# Nanobody mutations against a CheY-like chemotaxis protein

The target was a CheY-like chemotaxis protein from Rufibacter.

Target sequence: MRKLESILLVDDDPTSLFIAKNIVKRHQVAERIFAAHSGVEAIQLLRSACGKGQDSIICPTLVMVDVRMPDMDGFQFVEAMRALTAPIVPVVAMLSSHDYDRDKKKAKHLGIEAFLQKPLTGESFREFLLSAGLTSGIK

Starting nanobody, numbered sequentially along the chain: EVQLVESGGGLVQPGGSLRLSCAASGGTLSIYTMGWFRQAPGKEREFVAAIDRRGGAAAYADSVKGRFTISADNSKNTAYLQMNSLKPEDTAVYYCAKLLGRLSADWGQGTLVTVSS

Folding the sequences together gives this model.
Amino acid sequence: MRKLESILLVDDDPTSLFIAKNIVKRHQVAERIFAAHSGVEAIQLLRSACGKGQDSIICPTLVMVDVRMPDMDGFQFVEAMRALTAPIVPVVAMLSSHDYDRDKKKAKHLGIEAFLQKPLTGESFREFLLSAGLTSGIK
Amino acid sequence: EVQLVESGGGLVQPGGSLRLSCAASGGTLSIYTMGWFRQAPGKEREFVAAIDRRGGAAAYADSVKGRFTISADNSKNTAYLQMNSLKPEDTAVYYCAKLLGRLSADWGQGTLVTVSS
């Protein structure tokens, strides 16, 4: 079992991003943790990180993204990210402050690996990692 | 947890063809990206091909491009590797795996492909 190369956290709310970053850091599951405050910023980072050449090792294995963001929402971001990285795309967990059935249905239709409620907790993060088979570095 | 079972390996002459199958079952997480890898004796396991079942996008190692084709049957949770124009250097144990980003997980047992006169 191997530690993840990197995790990308995408959320326009600084408080949510801080909480998620601390949860992820505490679990020591990744070599690197990147944060982006918008879908557009996240796509720019992915273009750099997931390009060909020697920097390919920093391409995120896991992306955790807020559903609701200005300009480019979480769903639009996932579509753009997958077009950029296919067929070997990052695993996606979406984070939502709301429990809307329409969002859950859309995530399922798009084959998004997980849909989690905000705020992220240690328990919900551990449960996700186990169900996704991302257990390296977790006890 | 996901279980992967490879089949279709065997002995084939150079220039021949084989079709490998990788059937997936079990687990609570859907399998969207599947890959084939191979390992020749004394060598490291190397990437052969991958497919993202959501959109059907595929990628191949340069050494097999144009000769091998990866496909999937989503109704059967099965990926296939059609291997044409086989060469002795294709001799290896072929493994199927679930891909989680760039991580490989839930490896199968492997199926031996031998290309020999």

All structures and binding changes came from a computational model that assessed predicted interfaces, and none was measured.

## Round 1: glycine in place of Thr33, threonine in place of Ile51, glutamate in place of both Asp52 and Arg102

The nanobody's Asp52 lay against target Pro87, which Thr33 and Ile51 only grazed. Its Arg102 rested on target Ser56 and Cys59, hydrogen-bonding to the Ser56 backbone.

Together, the mutations were expected to reduce affinity greatly, so the starting design stayed. The variant had no reliable placement from which to read new contacts, but the charge reversal at 102 may have cost the hydrogen bond.

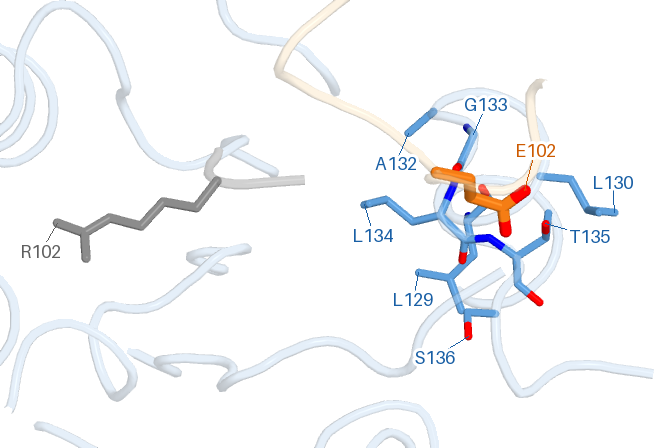
Glutamate (orange) in place of Arg102 (gray), overlaid on the earlier design's pose, with target residues including Ala132 and Leu134 in blue. In every panel, a dashed line is a polar contact in that particular model; the description keeps to bonds found in a majority of the models.

## Round 2: arginine in place of both Ala57 and Gly101, methionine in place of Leu99, threonine in place of Leu100

In the nanobody's CDR3 loop, Leu99 brushed target Ile88, Leu100 packed against target Val91 and Leu134, and Gly101 shared a backbone hydrogen bond with target Val89. Ala57 sat on target Pro87.

Predicted affinity fell sharply, and the binding geometry became uncertain. Long, charged side chains may have fitted poorly where small residues had approached a nonpolar surface.

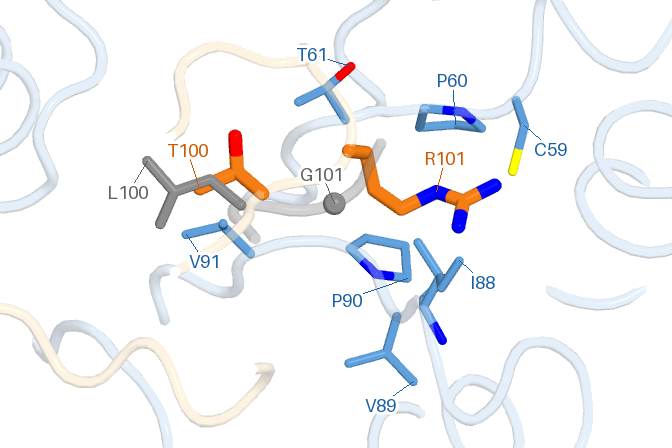
Arginine in place of Gly101 and threonine in place of Leu100, overlaid on the earlier pose, with target Thr61, Val89 and Val91.

## Round 3: aspartate in place of Tyr32, tyrosine in place of Ala50, serine in place of Ala58, phenylalanine in place of Leu100

The nanobody's Tyr32 lay on target Gly111 and Glu113, Ala50 on target Ile88, and Leu100 on target Val91 and Leu134. Ala58 skimmed target Pro87.

This set was expected to reduce affinity markedly. No dependable contacts emerged, though the aspartate could have repelled target Glu113, and either new ring could have caused crowding.

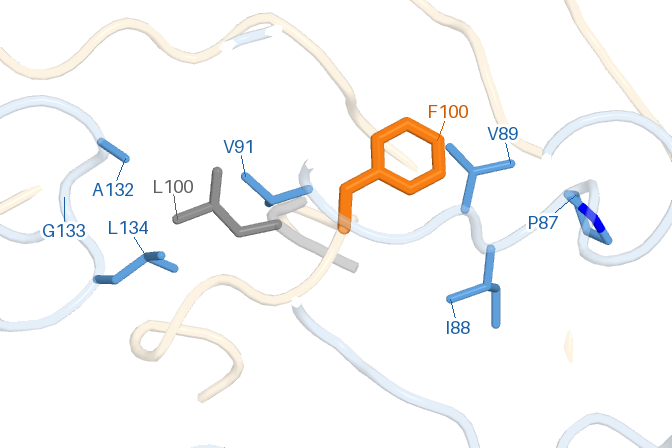
Phenylalanine in place of Leu100, with target Val91, Ala132 and Leu134.

## Round 4: tyrosine in place of Arg102, tryptophan in place of Leu103

On the nanobody, Arg102 met target Ser56 and Cys59, while Leu103 nestled against target Leu4 and Thr61.

A large reduction in affinity was expected, and the complex could not be modelled with confidence. Two adjacent aromatic rings were perhaps too bulky for this part of CDR3.

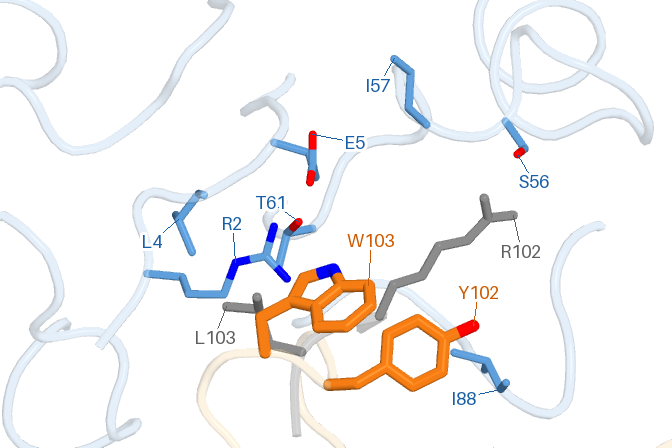
Tyrosine in place of Arg102 and tryptophan in place of Leu103, overlaid on the earlier pose, with target Leu4, Ser56 and Thr61.

## Round 5: glycine in place of Leu29, glutamine in place of both Thr33 and Asp52, valine in place of Leu100

The nanobody's Leu29 covered target Glu113, Ser131 and Ala132. Its Thr33 and Asp52 bordered target Pro87, and Leu100 reached target Val91 and Leu134.

The mutations were expected to reduce affinity. The new contacts were unclear, but shortening both leucines plausibly removed hydrophobic packing.

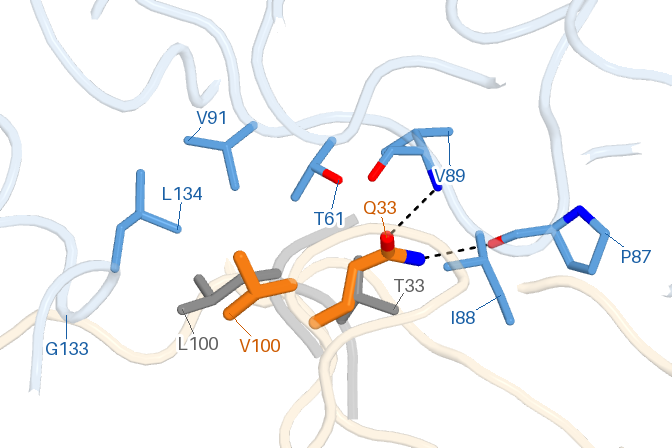
Valine in place of Leu100 and glutamine in place of Thr33, with target Pro87, Val91 and Leu134.

## Round 6: glutamine in place of Thr28, phenylalanine in place of Ala57

The nanobody's Thr28 made slight contact with target Ser131, and Ala57 rested on target Pro87.

Expected affinity dropped far below that of the best design so far, with no trustworthy pose. Aromatic rings often stack well on proline, but position 57 may have lacked room for one.

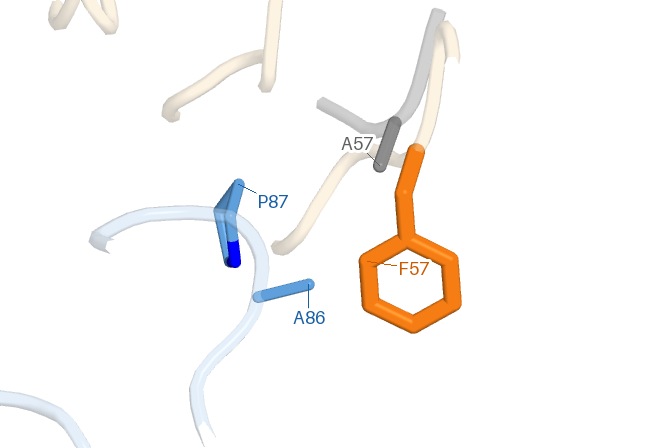
Phenylalanine in place of Ala57, with target Ala86 and Pro87.

## Round 7: threonine in place of both Ile51 and Leu100

The nanobody's Ile51 hardly reached target Pro87, whereas Leu100 sat against target Val91 and Leu134.

The pair was expected to reduce affinity substantially and left the interface unresolved. Short, polar threonine probably suited that hydrophobic patch poorly, although losing Ile51 might also have disturbed the nanobody's own packing.

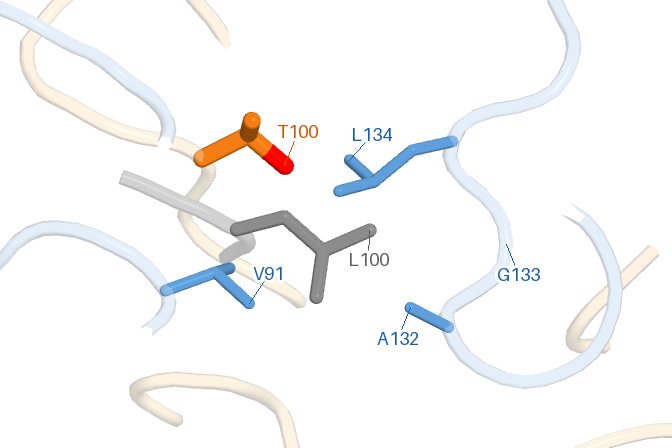
Threonine in place of Leu100, with target Val91 and Leu134.

## Round 8: tyrosine in place of Ala50, asparagine in place of Ala57, leucine in place of Ala58, aspartate in place of Gly101

The three CDR2 alanines lined target Pro87 and Ile88, and the nanobody's Gly101 bonded to the backbone of target Val89.

The model predicted much lower affinity and found no convincing arrangement. Every replacement was larger, which may have kept the nanobody from closing on this target loop.

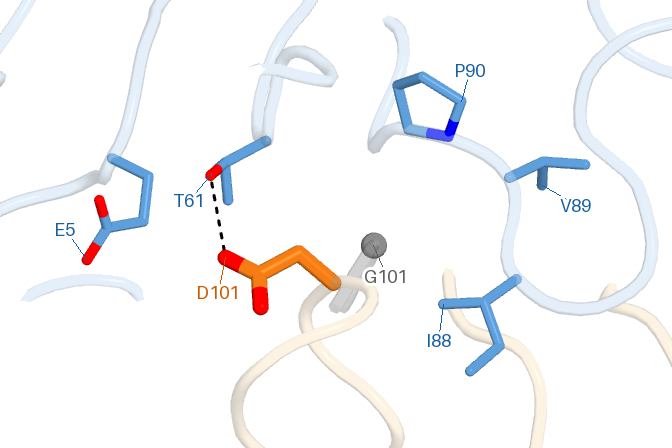
Aspartate in place of Gly101, with target Thr61, Val89 and Pro90.

## Round 9: glycine in place of Thr28, leucine in place of Ile51, glutamate in place of Arg54, phenylalanine in place of Leu100

The nanobody's Arg54 formed a salt bridge with target Glu113 and a hydrogen bond to the target's Gly111 backbone, while lying near the like-charged target Arg82. Its Leu100 met target Val91 and Leu134, and Thr28 and Ile51 made only marginal contacts.

These mutations were expected to reduce affinity severely. No pose was reliable, but placing glutamate opposite target Glu113 may have outweighed any attraction to Arg82.

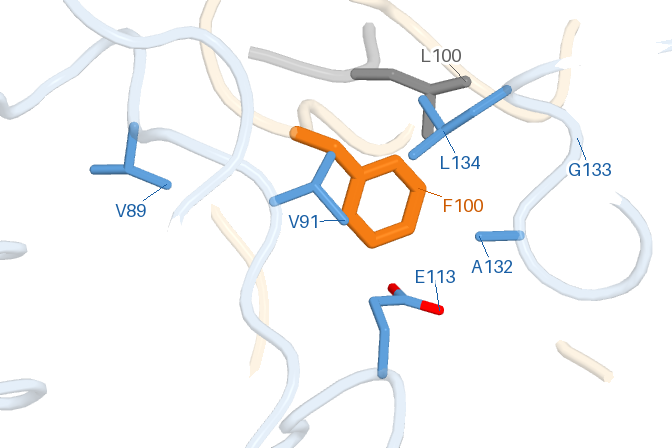
Phenylalanine in place of Leu100, with target Val89, Val91 and Leu134.

## Round 10: proline in place of Tyr32, asparagine in place of Thr33, methionine in place of Ile51, leucine in place of Asp52

The nanobody's Tyr32 leaned on target Gly111 and Glu113, and the other three residues clustered around target Pro87.

A steep loss of affinity was predicted, with the contacts left undefined. Proline removed an aromatic surface and might also have distorted CDR1.

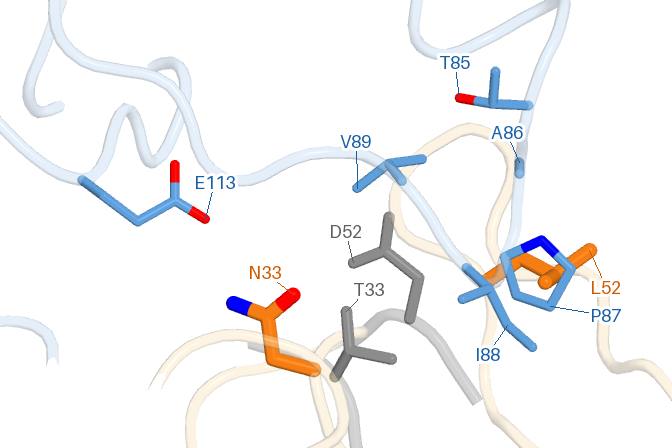
Leucine in place of Asp52 and asparagine in place of Thr33, overlaid on the earlier pose, with target Pro87, Ile88 and Val89.

## Round 11: phenylalanine in place of Leu29, serine in place of Ala57

The nanobody's Leu29 touched target Glu113, Ser131 and Ala132, and Ala57 touched target Pro87.

Affinity was expected to stay essentially unchanged, and the starting sequence remained the best design so far. Ser57 kept the proline contact, while Phe29 only grazed target Ser131. Elsewhere, nanobody Asp106 gained a salt bridge with target Arg2, possibly offsetting the lost packing.

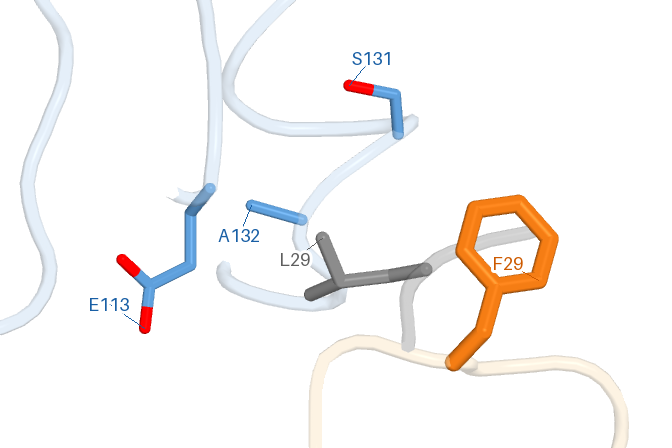
Phenylalanine in place of Leu29, with target Glu113, Ser131 and Ala132.

## Round 12: tyrosine in place of Thr28, serine in place of Tyr32, isoleucine in place of Asp52, tryptophan in place of Gly101

In CDR1, Thr28 brushed target Ser131 and Tyr32 covered target Gly111 and Glu113. The nanobody's Asp52 met target Pro87, and Gly101 bonded to target Val89.

The combination was expected to reduce affinity heavily, and its placement was doubtful. Tryptophan may have been too large where the two backbones had met.

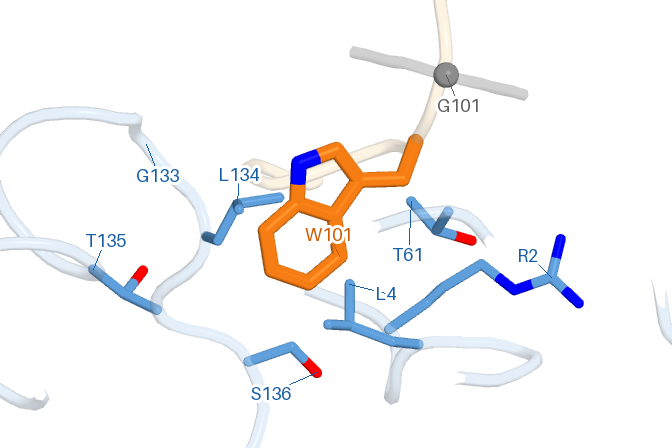
Tryptophan in place of Gly101, overlaid on the earlier pose, with target Leu4, Thr61 and Leu134.

## Round 13: isoleucine in place of Asp52, leucine in place of Ala58

Both nanobody residues contacted target Pro87, Ala58 only faintly.

Modelled affinity was far lower, without a credible pose to explain why. Adding hydrophobic bulk beside the proline did not help, perhaps because aspartate supported the shape of CDR2.

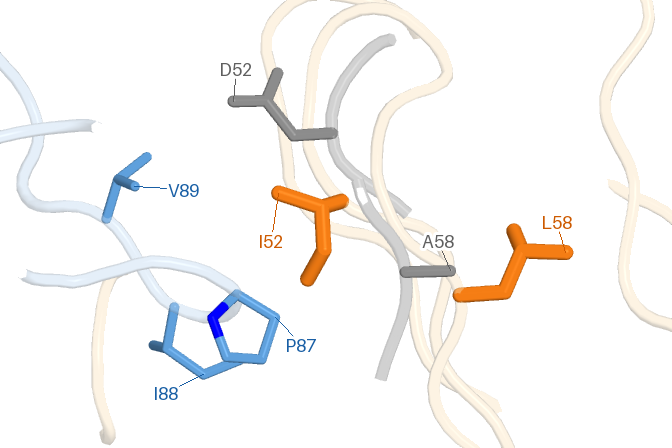
Isoleucine in place of Asp52 and leucine in place of Ala58, with target Pro87, Ile88 and Val89.

## Round 14: asparagine in place of Ser30, threonine in place of Ser104

Neither nanobody serine had a consistent contact with the target.

The pair was expected to enhance affinity, and both mutations were carried forward in the new best design so far. Asn30 still lacked a steady contact, Thr104 just reached target Arg2, and nanobody Arg102 gained a hydrogen bond to target Ser56. These small differences explained little, so the benefit may have come indirectly through loop shape.

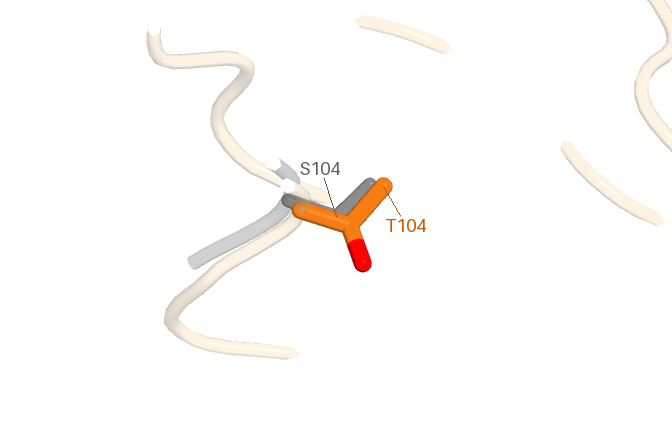
Threonine in place of Ser104, with no target residue close enough to be drawn.

## Round 15: threonine in place of Ala59, methionine in place of Thr104

The nanobody's Ala59 lay against target Pro87, and Thr104 lightly touched target Arg2.

This was expected to reduce affinity greatly, so the round 14 design stayed. The new contacts were uncertain. Branched threonine might have crowded the target loop, or methionine might have unsettled CDR3.

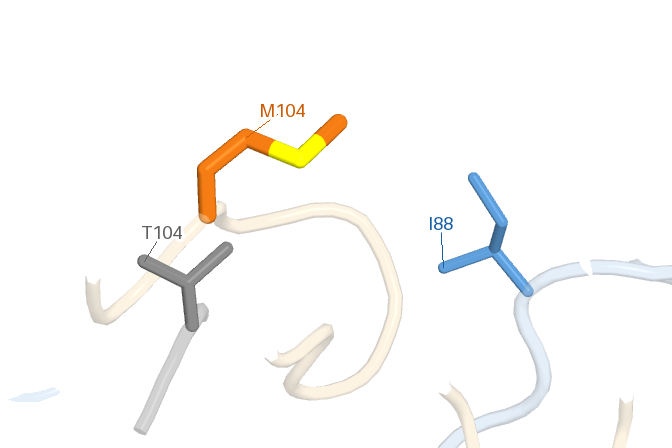
Methionine in place of Thr104, with target Ile88.

## Round 16: phenylalanine in place of Leu29, serine in place of Gly101, proline in place of Thr104, valine in place of Ala105

In the best design so far, Leu29 rested on target Ser131 and Ala132, while Gly101 only skimmed target Thr61 and Ile88 through Val91. Thr104 grazed target Arg2, and Ala105 had no steady partner.

These mutations were expected to enhance affinity greatly, and all four were kept. Phe29 spread across target Glu113, Phe128, Ser131 and Ala132. Ser101 fitted against target Thr61 and Pro90 and hydrogen-bonded to the target's Val89 backbone. Pro104 made no lasting contact, and Val105 brushed target Ala132 through Leu134.

Elsewhere in the nanobody, Leu100 added packing against target Ala132, and Arg102 traded its hydrogen bond to target Ser56 for one to the Cys59 backbone. Asp52 and Ala59 stopped packing against target Pro87.

Broader packing and a CDR3 stiffened by proline may have contributed, but no mutation could be credited alone. Phe29 had made little contact in round 11, suggesting that its fit depended on the other changes.

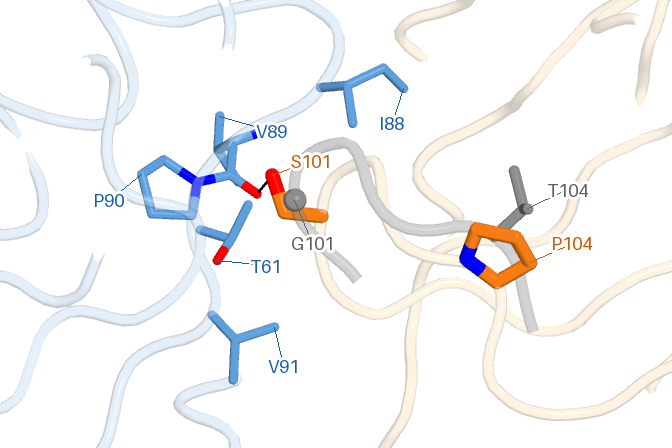
Serine in place of Gly101 and proline in place of Thr104, with target Thr61, Val89 and Pro90.

## The final design and the target's preferences

The round 16 design was the best overall, with far higher predicted affinity than the start. It carried Phe29, Asn30, Ser101, Pro104 and Val105, and its interface was modelled with confidence.

Final sequence: EVQLVESGGGLVQPGGSLRLSCAASGGTFNIYTMGWFRQAPGKEREFVAAIDRRGGAAAYADSVKGRFTISADNSKNTAYLQMNSLKPEDTAVYYCAKLLSRLPVDWGQGTLVTVSS

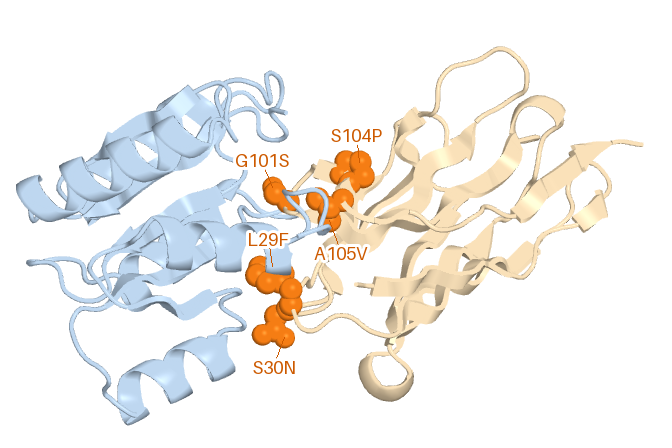
The whole final complex, with the target pale blue, the nanobody pale orange and side chains that differ from the start as orange spheres.

The predictions favored small nanobody residues along the target loop from Pro87 to Pro90: Thr33, Ala50 and Ala59 against Ile88, alanine or serine at 57 against Pro87, and Ser101 bonded to the Val89 backbone. Larger hydrophobic side chains suited the neighboring surface, with Leu100 on target Val91, Ala132 and Leu134, and Phe29 on the target helix bearing Phe128. The nanobody's aromatic Tyr32 and positive Arg54 engaged target Gly111 and Glu113, while Arg102 offered a hydrogen bond to target Cys59.

The predictions disfavored variants that added bulk at nanobody positions 50 or 57 to 59, put large or charged residues at 101, or replaced Tyr32, Asp52, Arg54, Leu100 or Arg102. Because every round combined mutations, these preferences remained inferences about individual positions.